# Mutating an antibody Fv against an ESX-1 secretion-associated protein

The target was an ESX-1 secretion-associated protein from Streptomyces, or possibly one domain of it.

Target sequence: MTASVQPAATNTFAALIACFSRDLAALLGEEQPGDVTPTGFIDLVERGMHFFGAARVDYLQRAGEELDYAVGHLTDALTITGADQRDRLARARTHLRYALETIR

Starting Fv, numbered sequentially along each chain: VH: QVQLVQSGAEVKKPGASVKVSCKASGYTFTGYYANWVRQAPRQGLEWMGMINTANGQTRYAQKFKDRVTMTRDTSTSTVYMELSSLRSEDTAVYYCARGRKYRPGGGLDYWGQGTLVTVSS VL: DIVMTQTPLSLSVTPGQPASISCRSSESLVGPNGFNYLYWYLHKPGQPPQLLIYLADDRVSGVPDRFSGSGSGTDFTLKISRVEAEDVGVYYCMQVLQYPRTFGGGTKVEIK

Backbone model:
């Protein structure tokens, strides 16, 4: 059975936190987070942005750049709702996926 | 709150060197790249290069590679751009700009006020 | 290096009328994630350049909604739906897909 999942329906802060926070914390060598709020998640992504952006290796620096885009979209999403919020979060998800794939 | 304050205007003769400084404040200096962009009179913007302020690694546009040196001093949160073997076509306004922090600008979001370098005989 | 070509070189526009600026890149600006890595700047005399549009179509907060970006791959357009006196200046596209970053040659917009 294949389920058709609407991209907008999977693009909430809760979904992004569930999808990325554990892996990103692990890549940073940080404790696995318990309850992660939207602002806590943005802080985590921003720490990743700084950490990988400071690396001397090109692909890690590129991952840091993609996390920077994600921080921007996530920050905008904090103050909006509905379809506009989902659009920001969809863009953030795409940047987060690319960054983590680049690191691995 | 983010500020990039550049050194003052310079007048140089052909063949000399110039070193422009850019002091950053209001953000974590080592968390962002610093970029240099210039604009000659009646001409467009030209990216010269960048420096990773955390580790000092640089990338230069090929046109400037043999004449430009970018450095930083993390203790004073200052970046420097030195251009040697100056020619009259190097007369331009030189900007430093912060890179990588996304909104509102991805790439180059905050710019210094510019430094006019005039090269004349 | 990726070469960025802007047309026209200049525009003279009656106030309140639309303006359209084209930017073409020598290589595709689409990243593996599907985003187009292109920015639009406005440079007014006596001021540093200001970013208007990032990632081809995303307007910076505070930029009037009369500015819009579009395009994909190698062809990009900045549109101003109703040109105002404050929109006068030189517009630049810049690619941010790879280093070195490269600007287009600029398009001067004037009010006639």
């Amino acid at each position: 059975m294949t389920a058709s999942v609407q991209p907008a329906a999977t693009n909430t802060f809760a979904a992004l936190i569930a999808c990325f926070s554990r892996d990103l914390a692990a890549l940073l060598g940080e404790e696995q987070p318990g309850d992660v709020t939207p602002t806590g998640f943005i802080d985590l992504v921003e720490r990743g942005m700084h950490f990988f952006g400071a690396a001397r290796v090109d692909y890690l620096q590129r991952a840091g750049e993609e996390l920077d885009y994600a921080v921007g979209h996530l920050t905008d999403a904090l103050t909006i709702t509905g379809a506009d919020q989902r659009d920001r979060l969809a863009r953030a998800r795409t940047h987060l996926r690319y960054a983590l794939e680049t690191i691995r | 709150q983010v500020q990039l304050v550049q050194s003052g205007a310079e007048v140089k003769k052909p063949g000399a060197s110039v070193k422009v400084s850019c002091k950053a404040s209001g953000y974590t200096f080592t968390g962002y790249y610093a970029n240099w962009v210039r604009q000659a009179p009646r001409q467009g913007l030209e990216w010269m290069g960048m420096i990773n302020t955390a580790n000092g690694q640089t990338r230069y546009a090929q046109k400037f590679k043999d004449r430009v040196t970018m450095t930083r001093d993390t203790s004073t949160s200052t970046v420097y751009m030195e251009l040697s073997s100056l020619r009259s076509e190097d007369t331009a306004v030189y900007y430093c700009a912060r890179g990588r922090k996304y909104r509102p600008g991805g790439g180059l979001d905050y710019w210094g006020q510019g430094t006019l370098v005039t090269v004349s005989s | 290096d990726i070469v960025m070509t802007q047309t026209p070189l200049s525009l003279s526009v009656t106030p309140g009328q639309p303006a359209s600026i084209s930017c073409r890149s020598s290589e595709s600006l689409v990243g593996p994630n599907g985003f187009n890595y292109l920015y639009w700047y406005l440079h007014k005399p006596g001021q540093p350049p200001q970013l208007l549009i990032y990632l081809a179509d995303d307007r910076v907060s505070g930029v009037p909604d009369r500015f819009s970006g579009s395009g994909s791959g190698t062809d990009f357009t900045l549109k101003i739906s109703r040109v105002e006196a404050e929109d006068v200046g030189v517009y630049y596209c810049m690619q941010v897909l790879q280093y070195p970053r490269t600007f287009g040659g600029g398009t001067k917009v004037e009010i006639k």

All structures and effects on binding here were computed, not measured, and reflect how a structure prediction model judged the interface.

## 1. Light-chain aspartate 58 to tryptophan

In the starting design, which served as the first parent, light-chain Asp58 in CDR-L2 formed salt bridges with target Arg88 and Arg91. Mutating it to tryptophan was predicted to weaken binding.

The new ring lay against both arginines and target His73. That packing probably could not repay the loss of a negative charge beside a positive patch.

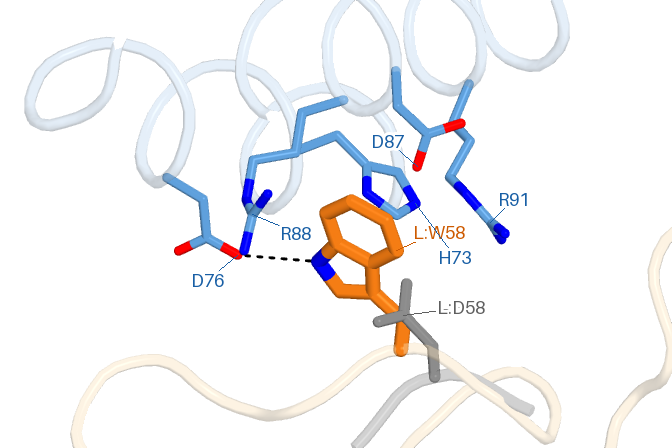
Light-chain aspartate 58 (gray) to tryptophan (orange), with target residues including His73, Arg88 and Arg91 in blue. Throughout, dashed lines are the polar contacts of just the one model drawn; the description keeps to bonds found in a majority of the models.

## 2. Light-chain leucine 55 to valine

Light-chain Leu55, also in CDR-L2, rested against target Tyr69. With valine in its place, computed binding went down sharply.

The variant could not be placed reliably on the target. Valine is shorter and branches closer to the backbone, so it may have failed to reach the tyrosine ring.

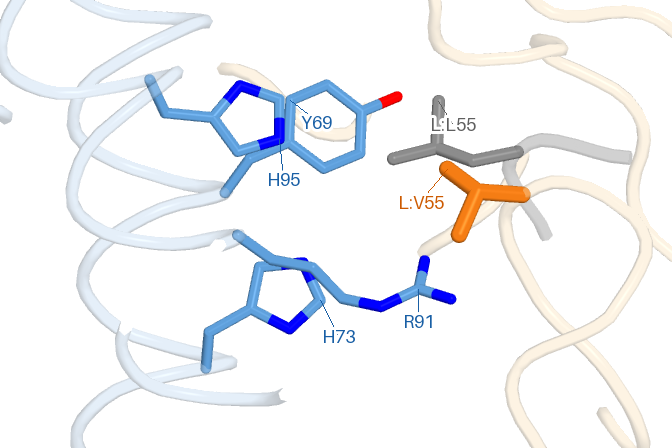
Light-chain leucine 55 to valine, with target Tyr69, His73, Arg91 and His95.

## 3. Light-chain valine 96 to threonine

Light-chain Val96 in CDR-L3 only grazed target Tyr69. The mutation to threonine was predicted to be severely damaging.

No dependable binding pose emerged. Threonine resembles valine in shape but trades a methyl for a hydroxyl, which may have been costly in a sheltered position. The faint target contact alone did not explain so large an effect.

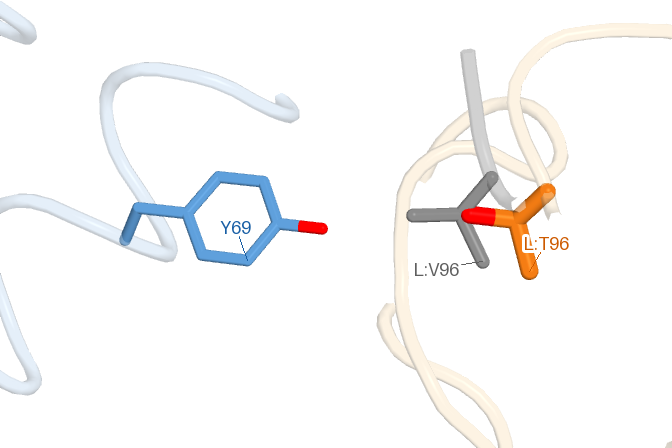
Light-chain valine 96 to threonine, with target Tyr69.

## 4. Heavy-chain arginine 59 to serine, light-chain phenylalanine 35 to glutamate

Heavy-chain Arg59 in CDR-H2 made a salt bridge with target Asp58 and a hydrogen bond to target Gln61. Light-chain Phe35 in CDR-L1 lay across target Arg91, Thr94 and His95. Together, the mutations were expected to hurt binding badly.

The resulting pose was uncertain. Serine cannot supply a salt bridge, and glutamate lacks a broad nonpolar face. Either loss could have been responsible.

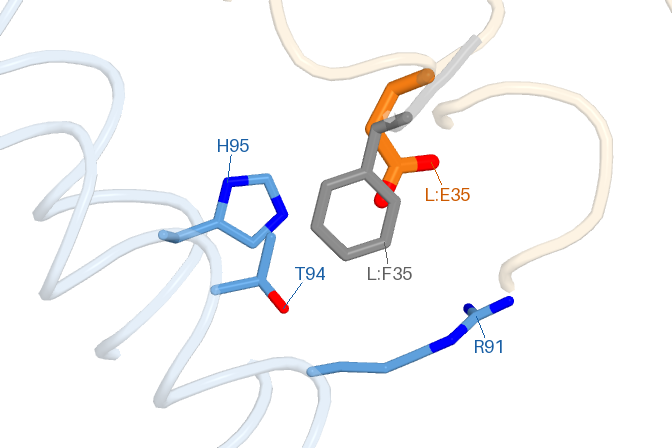
Light-chain phenylalanine 35 to glutamate, with target Arg91, Thr94 and His95.

## 5. Heavy-chain tyrosine 102 to methionine, light-chain asparagine 33 to serine

Heavy-chain Tyr102 in CDR-H3 brushed target Asp68 and Gly72. Light-chain Asn33 in CDR-L1 hydrogen-bonded to target Glu66 and sat against target Thr94 and Tyr98. Computed binding went down for this pair.

Heavy-chain Met102 made only glancing contact with target Asp68 and Tyr69, while light-chain Ser33 retained just target Tyr98. Serine may have been too short to keep the hydrogen bond, although its effect was not isolated.

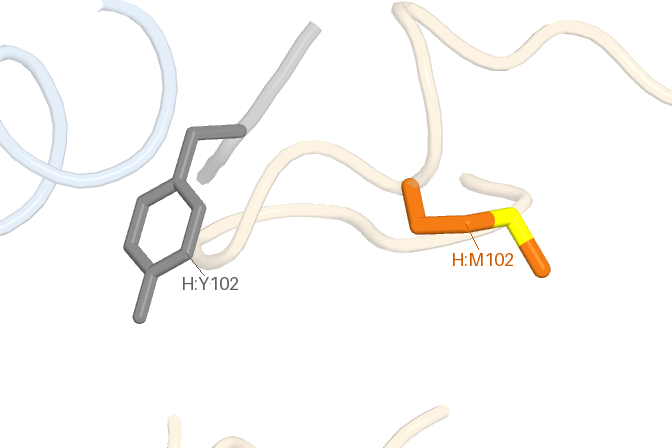
Heavy-chain tyrosine 102 to methionine, with the parent overlaid on the new pose and no target residue near enough to draw.

## 6. Heavy-chain tyrosine 33 to histidine, light-chain phenylalanine 35 to methionine

Heavy-chain Tyr33 in CDR-H1 lightly contacted target Gly53, Gln61 and Glu65, and light-chain Phe35 covered target Arg91, Thr94 and His95. The mutations were predicted to be tolerated, with binding about unchanged, and the parent was retained.

Light-chain Met35 covered the same patch, suggesting that a flexible hydrophobic side chain could stand in for the ring. Heavy-chain His33 only skimmed target Gly53. Elsewhere, light-chain Asn33 lost its hydrogen bond to target Glu66, so that bond did not appear essential in every setting.

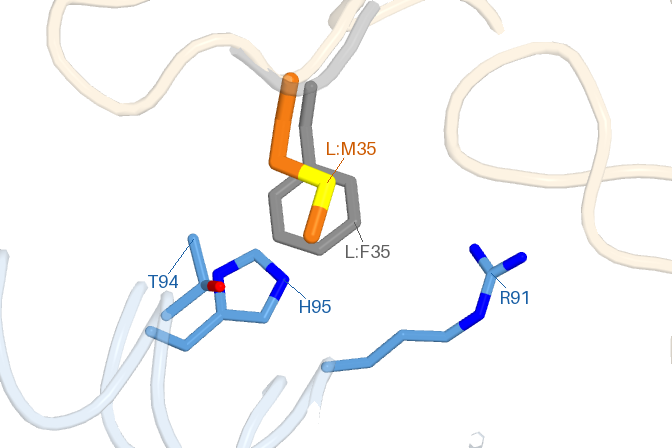
Light-chain phenylalanine 35 to methionine, with target Arg91, Thr94 and His95.

## 7. Heavy-chain glycine 31 to tyrosine, light-chain phenylalanine 35 to lysine

Heavy-chain Gly31 in CDR-H1 just reached target His50, while light-chain Phe35 packed against target Arg91, Thr94 and His95. This combination was predicted to weaken binding greatly.

There was no trustworthy pose to inspect. Lysine would have brought a positive charge near target Arg91, at a site that had accepted nonpolar side chains. That was a plausible cause, but this variant could not separate it from the tyrosine's effect.

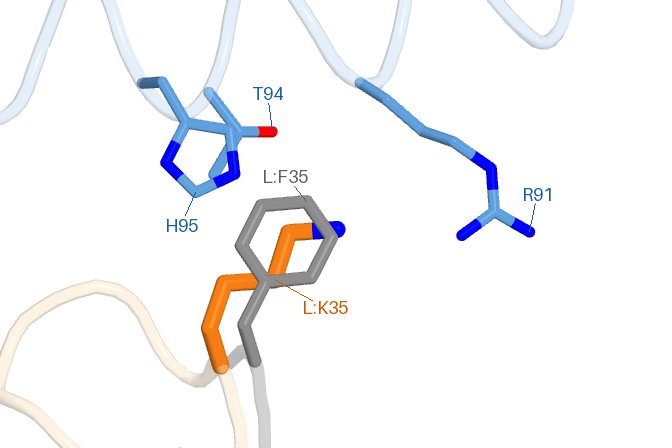
Light-chain phenylalanine 35 to lysine, with target Arg91, Thr94 and His95.

## 8. Heavy-chain threonine 53 to proline, heavy-chain glycine 99 to arginine

Neither heavy-chain Thr53 in CDR-H2 nor heavy-chain Gly99 in CDR-H3 touched the target consistently. Mutating both was predicted to be advantageous, and the variant became the parent.

Heavy-chain Arg99 packed against target Asp68 and formed a salt bridge with it. Reaching this acidic surface with a long, positive side chain was the likeliest benefit. Heavy-chain Pro53 made no regular contact, though it may have helped by stiffening its loop.

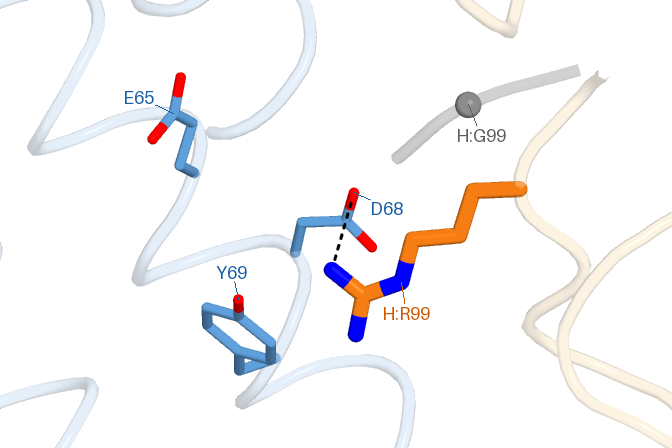
Heavy-chain glycine 99 to arginine, with target Glu65, Asp68 and Tyr69 and the earlier binder overlaid on the new pose.

## 9. Light-chain proline 32 to phenylalanine, light-chain valine 96 to aspartate

Light-chain Pro32 in CDR-L1 leaned on target Tyr98, and light-chain Val96 grazed target Arg62 and Tyr69. Computed binding fell steeply when both were replaced.

The complex could not be modelled with confidence. Aspartate, like threonine before it, may have been too polar for light-chain position 96. Removing the proline could also have altered the shape of CDR-L1.

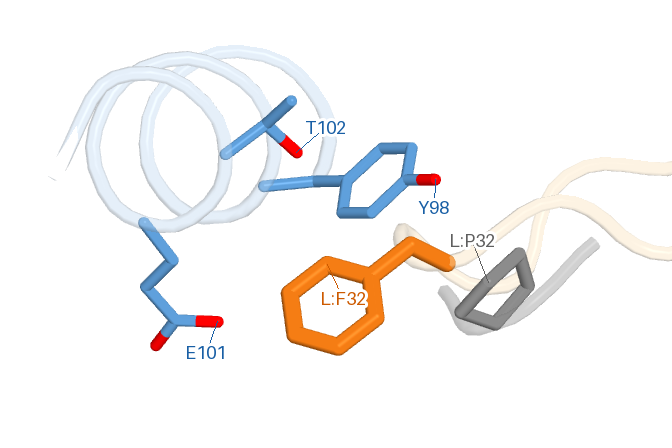
Light-chain proline 32 to phenylalanine, overlaid on the parent's pose, with target Tyr98, Glu101 and Thr102.

## 10. Light-chain asparagine 33 to histidine, light-chain tyrosine 99 to histidine

Light-chain Asn33 hydrogen-bonded to target Glu66 and contacted target Thr94 and Tyr98. Light-chain Tyr99 in CDR-L3 hydrogen-bonded to target Glu65. The two histidines were expected to hurt binding substantially.

Light-chain His33 kept the packing but bonded to target Glu101 instead, and light-chain His99 scarcely reached target Glu65. Light-chain Phe35 also lost its packing against target Arg91, while heavy-chain Pro104 settled against target Gly72. The new contacts apparently did not make up for those lost.

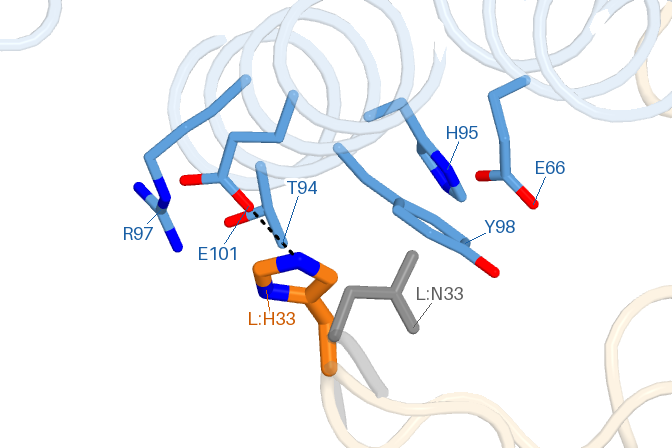
Light-chain asparagine 33 to histidine, with target residues including Glu66, Thr94, Tyr98 and Glu101.

## 11. Heavy-chain arginine 99 to glycine, light-chain aspartate 58 to threonine

Both original residues formed salt bridges: heavy-chain Arg99 with target Asp68, and light-chain Asp58 with target Arg88 and Arg91. Replacing them was predicted to be damaging.

The pose shifted. Heavy-chain Gly99 had no consistent contact, light-chain Thr58 met target His73, and heavy-chain Arg100 took over the bridge to target Asp68. Light-chain Leu97 and Tyr99 lost their hydrogen bonds to target Arg62 and Glu65, respectively. The losses probably outweighed both the substitute bridge and the relief of a like-charge approach between light-chain Arg101 and target Arg62.

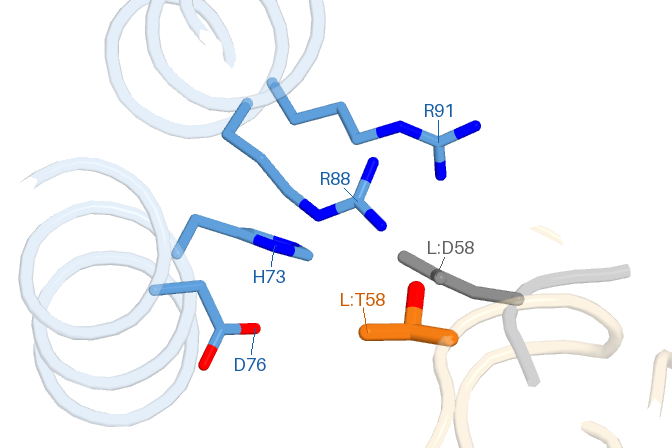
Light-chain aspartate 58 to threonine, with target His73, Asp76, Arg88 and Arg91.

## 12. Light-chain glycine 31 to leucine

Light-chain Gly31 in CDR-L1 had no persistent contact with the target. Leucine was predicted to strengthen binding and was carried forward in the new parent.

Its side chain packed against target Arg62 and Tyr98. As the only mutation, it could be credited with the gain, probably because it filled space beside the tyrosine ring and the arginine's aliphatic stem.

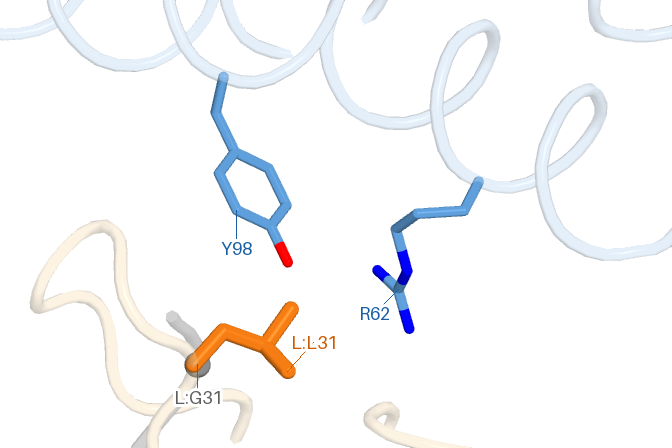
Light-chain glycine 31 to leucine, with target Arg62 and Tyr98.

## 13. Heavy-chain arginine 99 to lysine, light-chain asparagine 33 to aspartate

Heavy-chain Arg99 paired with target Asp68, while light-chain Asn33 hydrogen-bonded to target Glu66 and touched target Tyr98. With lysine and aspartate substituted, computed binding dropped far below the parent's.

No reliable pose was found. Aspartate would have replaced a hydrogen-bond donor with a negative charge facing target Glu66, and lysine lacks arginine's broad hydrogen-bonding head. Either or both could have mattered.

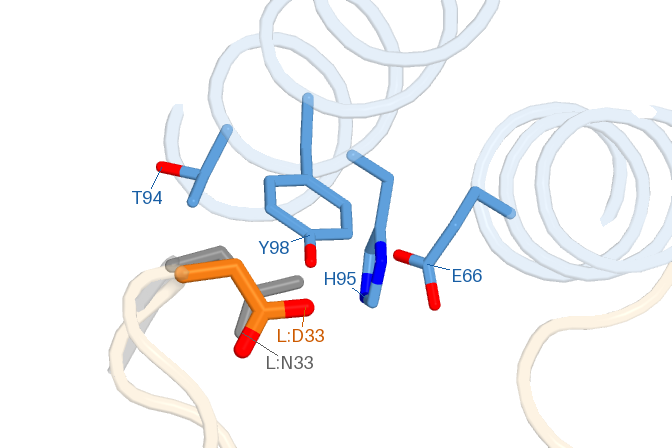
Light-chain asparagine 33 to aspartate, overlaid on the parent's pose, with target Glu66, Thr94, His95 and Tyr98.

## 14. Heavy-chain tyrosine 33 to asparagine, light-chain leucine 31 to serine

Heavy-chain Tyr33 skimmed target Gly53 and Gln61, and light-chain Leu31 rested on target Arg62 and Tyr98. The pair of mutations was predicted to be highly damaging.

Heavy-chain Asn33 had no stable contact, and light-chain Ser31 hardly reached the leucine's former partners. Lost packing was a likely cause, and a hydrogen bond gained between heavy-chain Gln57 and target Gln61 evidently did not compensate.

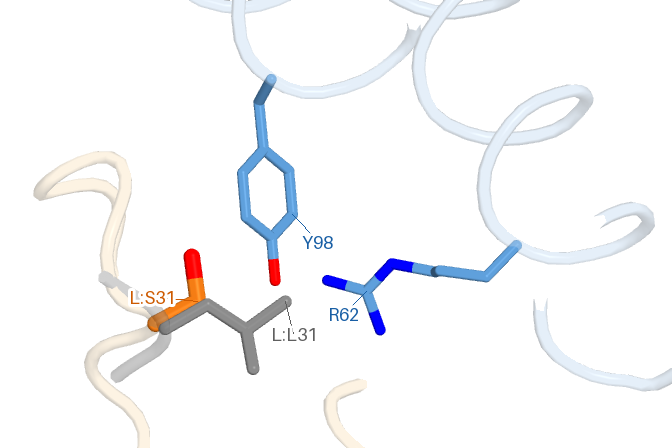
Light-chain leucine 31 to serine, with target Arg62 and Tyr98.

## 15. Heavy-chain glycine 31 to tyrosine, heavy-chain lysine 101 to leucine

Heavy-chain Gly31 made marginal contact with target His50, and heavy-chain Lys101 in CDR-H3 formed a salt bridge with target Glu46. Computed binding went up, and both mutations were kept.

Heavy-chain Tyr31 packed against target His50, whereas heavy-chain Leu101 had no lasting contact. In this design, heavy-chain Tyr102 hydrogen-bonded to target Glu46, perhaps offsetting the lost bridge. The added aromatic packing may have helped, but neither mutation was tested alone. The result also pointed to light-chain Lys35 as the likelier problem in variant 7.

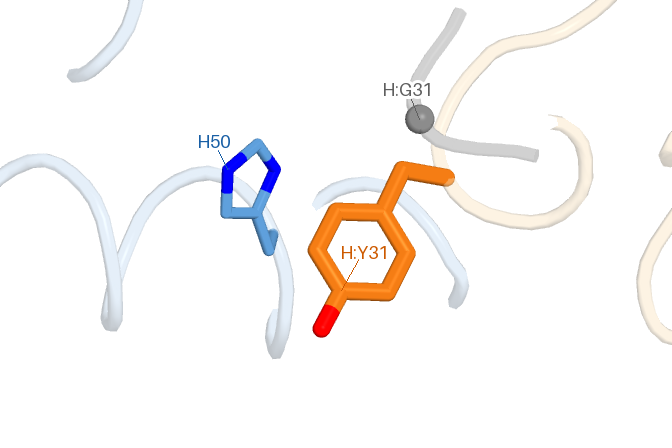
Heavy-chain glycine 31 to tyrosine, with target His50.

## The final design

Variant 15 was the best overall, with a confidently modelled interface and predicted binding far better than the start's. It carried heavy-chain Tyr31, Pro53, Arg99 and Leu101, together with light-chain Leu31.

Final sequence: VH: QVQLVQSGAEVKKPGASVKVSCKASGYTFTYYYANWVRQAPRQGLEWMGMINPANGQTRYAQKFKDRVTMTRDTSTSTVYMELSSLRSEDTAVYYCARRRLYRPGGGLDYWGQGTLVTVSS VL: DIVMTQTPLSLSVTPGQPASISCRSSESLVLPNGFNYLYWYLHKPGQPPQLLIYLADDRVSGVPDRFSGSGSGTDFTLKISRVEAEDVGVYYCMQVLQYPRTFGGGTKVEIK

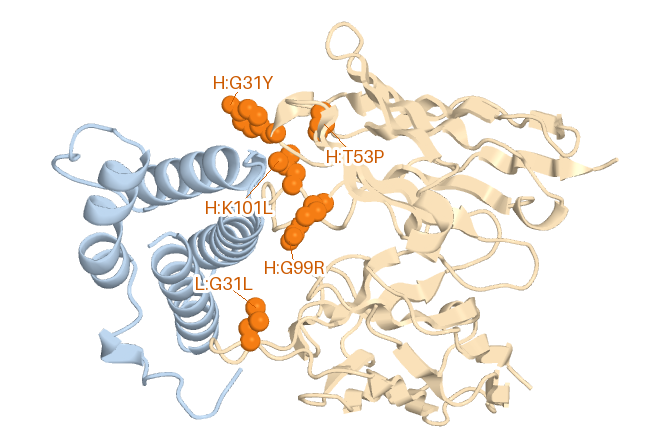
The final complex, with the target in pale blue, the binder in pale orange and side chains that differ from the start as orange spheres.

## What this target wants from a binder

The predictions favored nonpolar light-chain packing against the target's helices: leucine at 31 against target Arg62 and Tyr98, phenylalanine or methionine at 35 against target Arg91, Thr94 and His95, and leucine at 55 and valine at 96 near target Tyr69. Heavy-chain Tyr31 against target His50 may have added to this.

They also favored complementary charges. Light-chain Asp57 and Asp58 faced the basic patch around target Arg91, while heavy-chain Arg59 met target Asp58, and heavy-chain Arg99 met target Glu65 and Asp68. Neutral hydrogen-bond donors, light-chain Asn33, Tyr37 and Tyr99, engaged target Glu65 and Glu66. Apart from light-chain Asp58, support for these polar residues came from paired mutations or modelled contacts alone.

In the light chain, the predictions argued against shortening Leu55, making Val96 polar or removing the charge of Asp58. Less directly, they disfavored shrinking Leu31, replacing Asn33 or putting either charge at position 35. Even chemically conservative mutations, and mutations at faint contacts, could carry large predicted costs.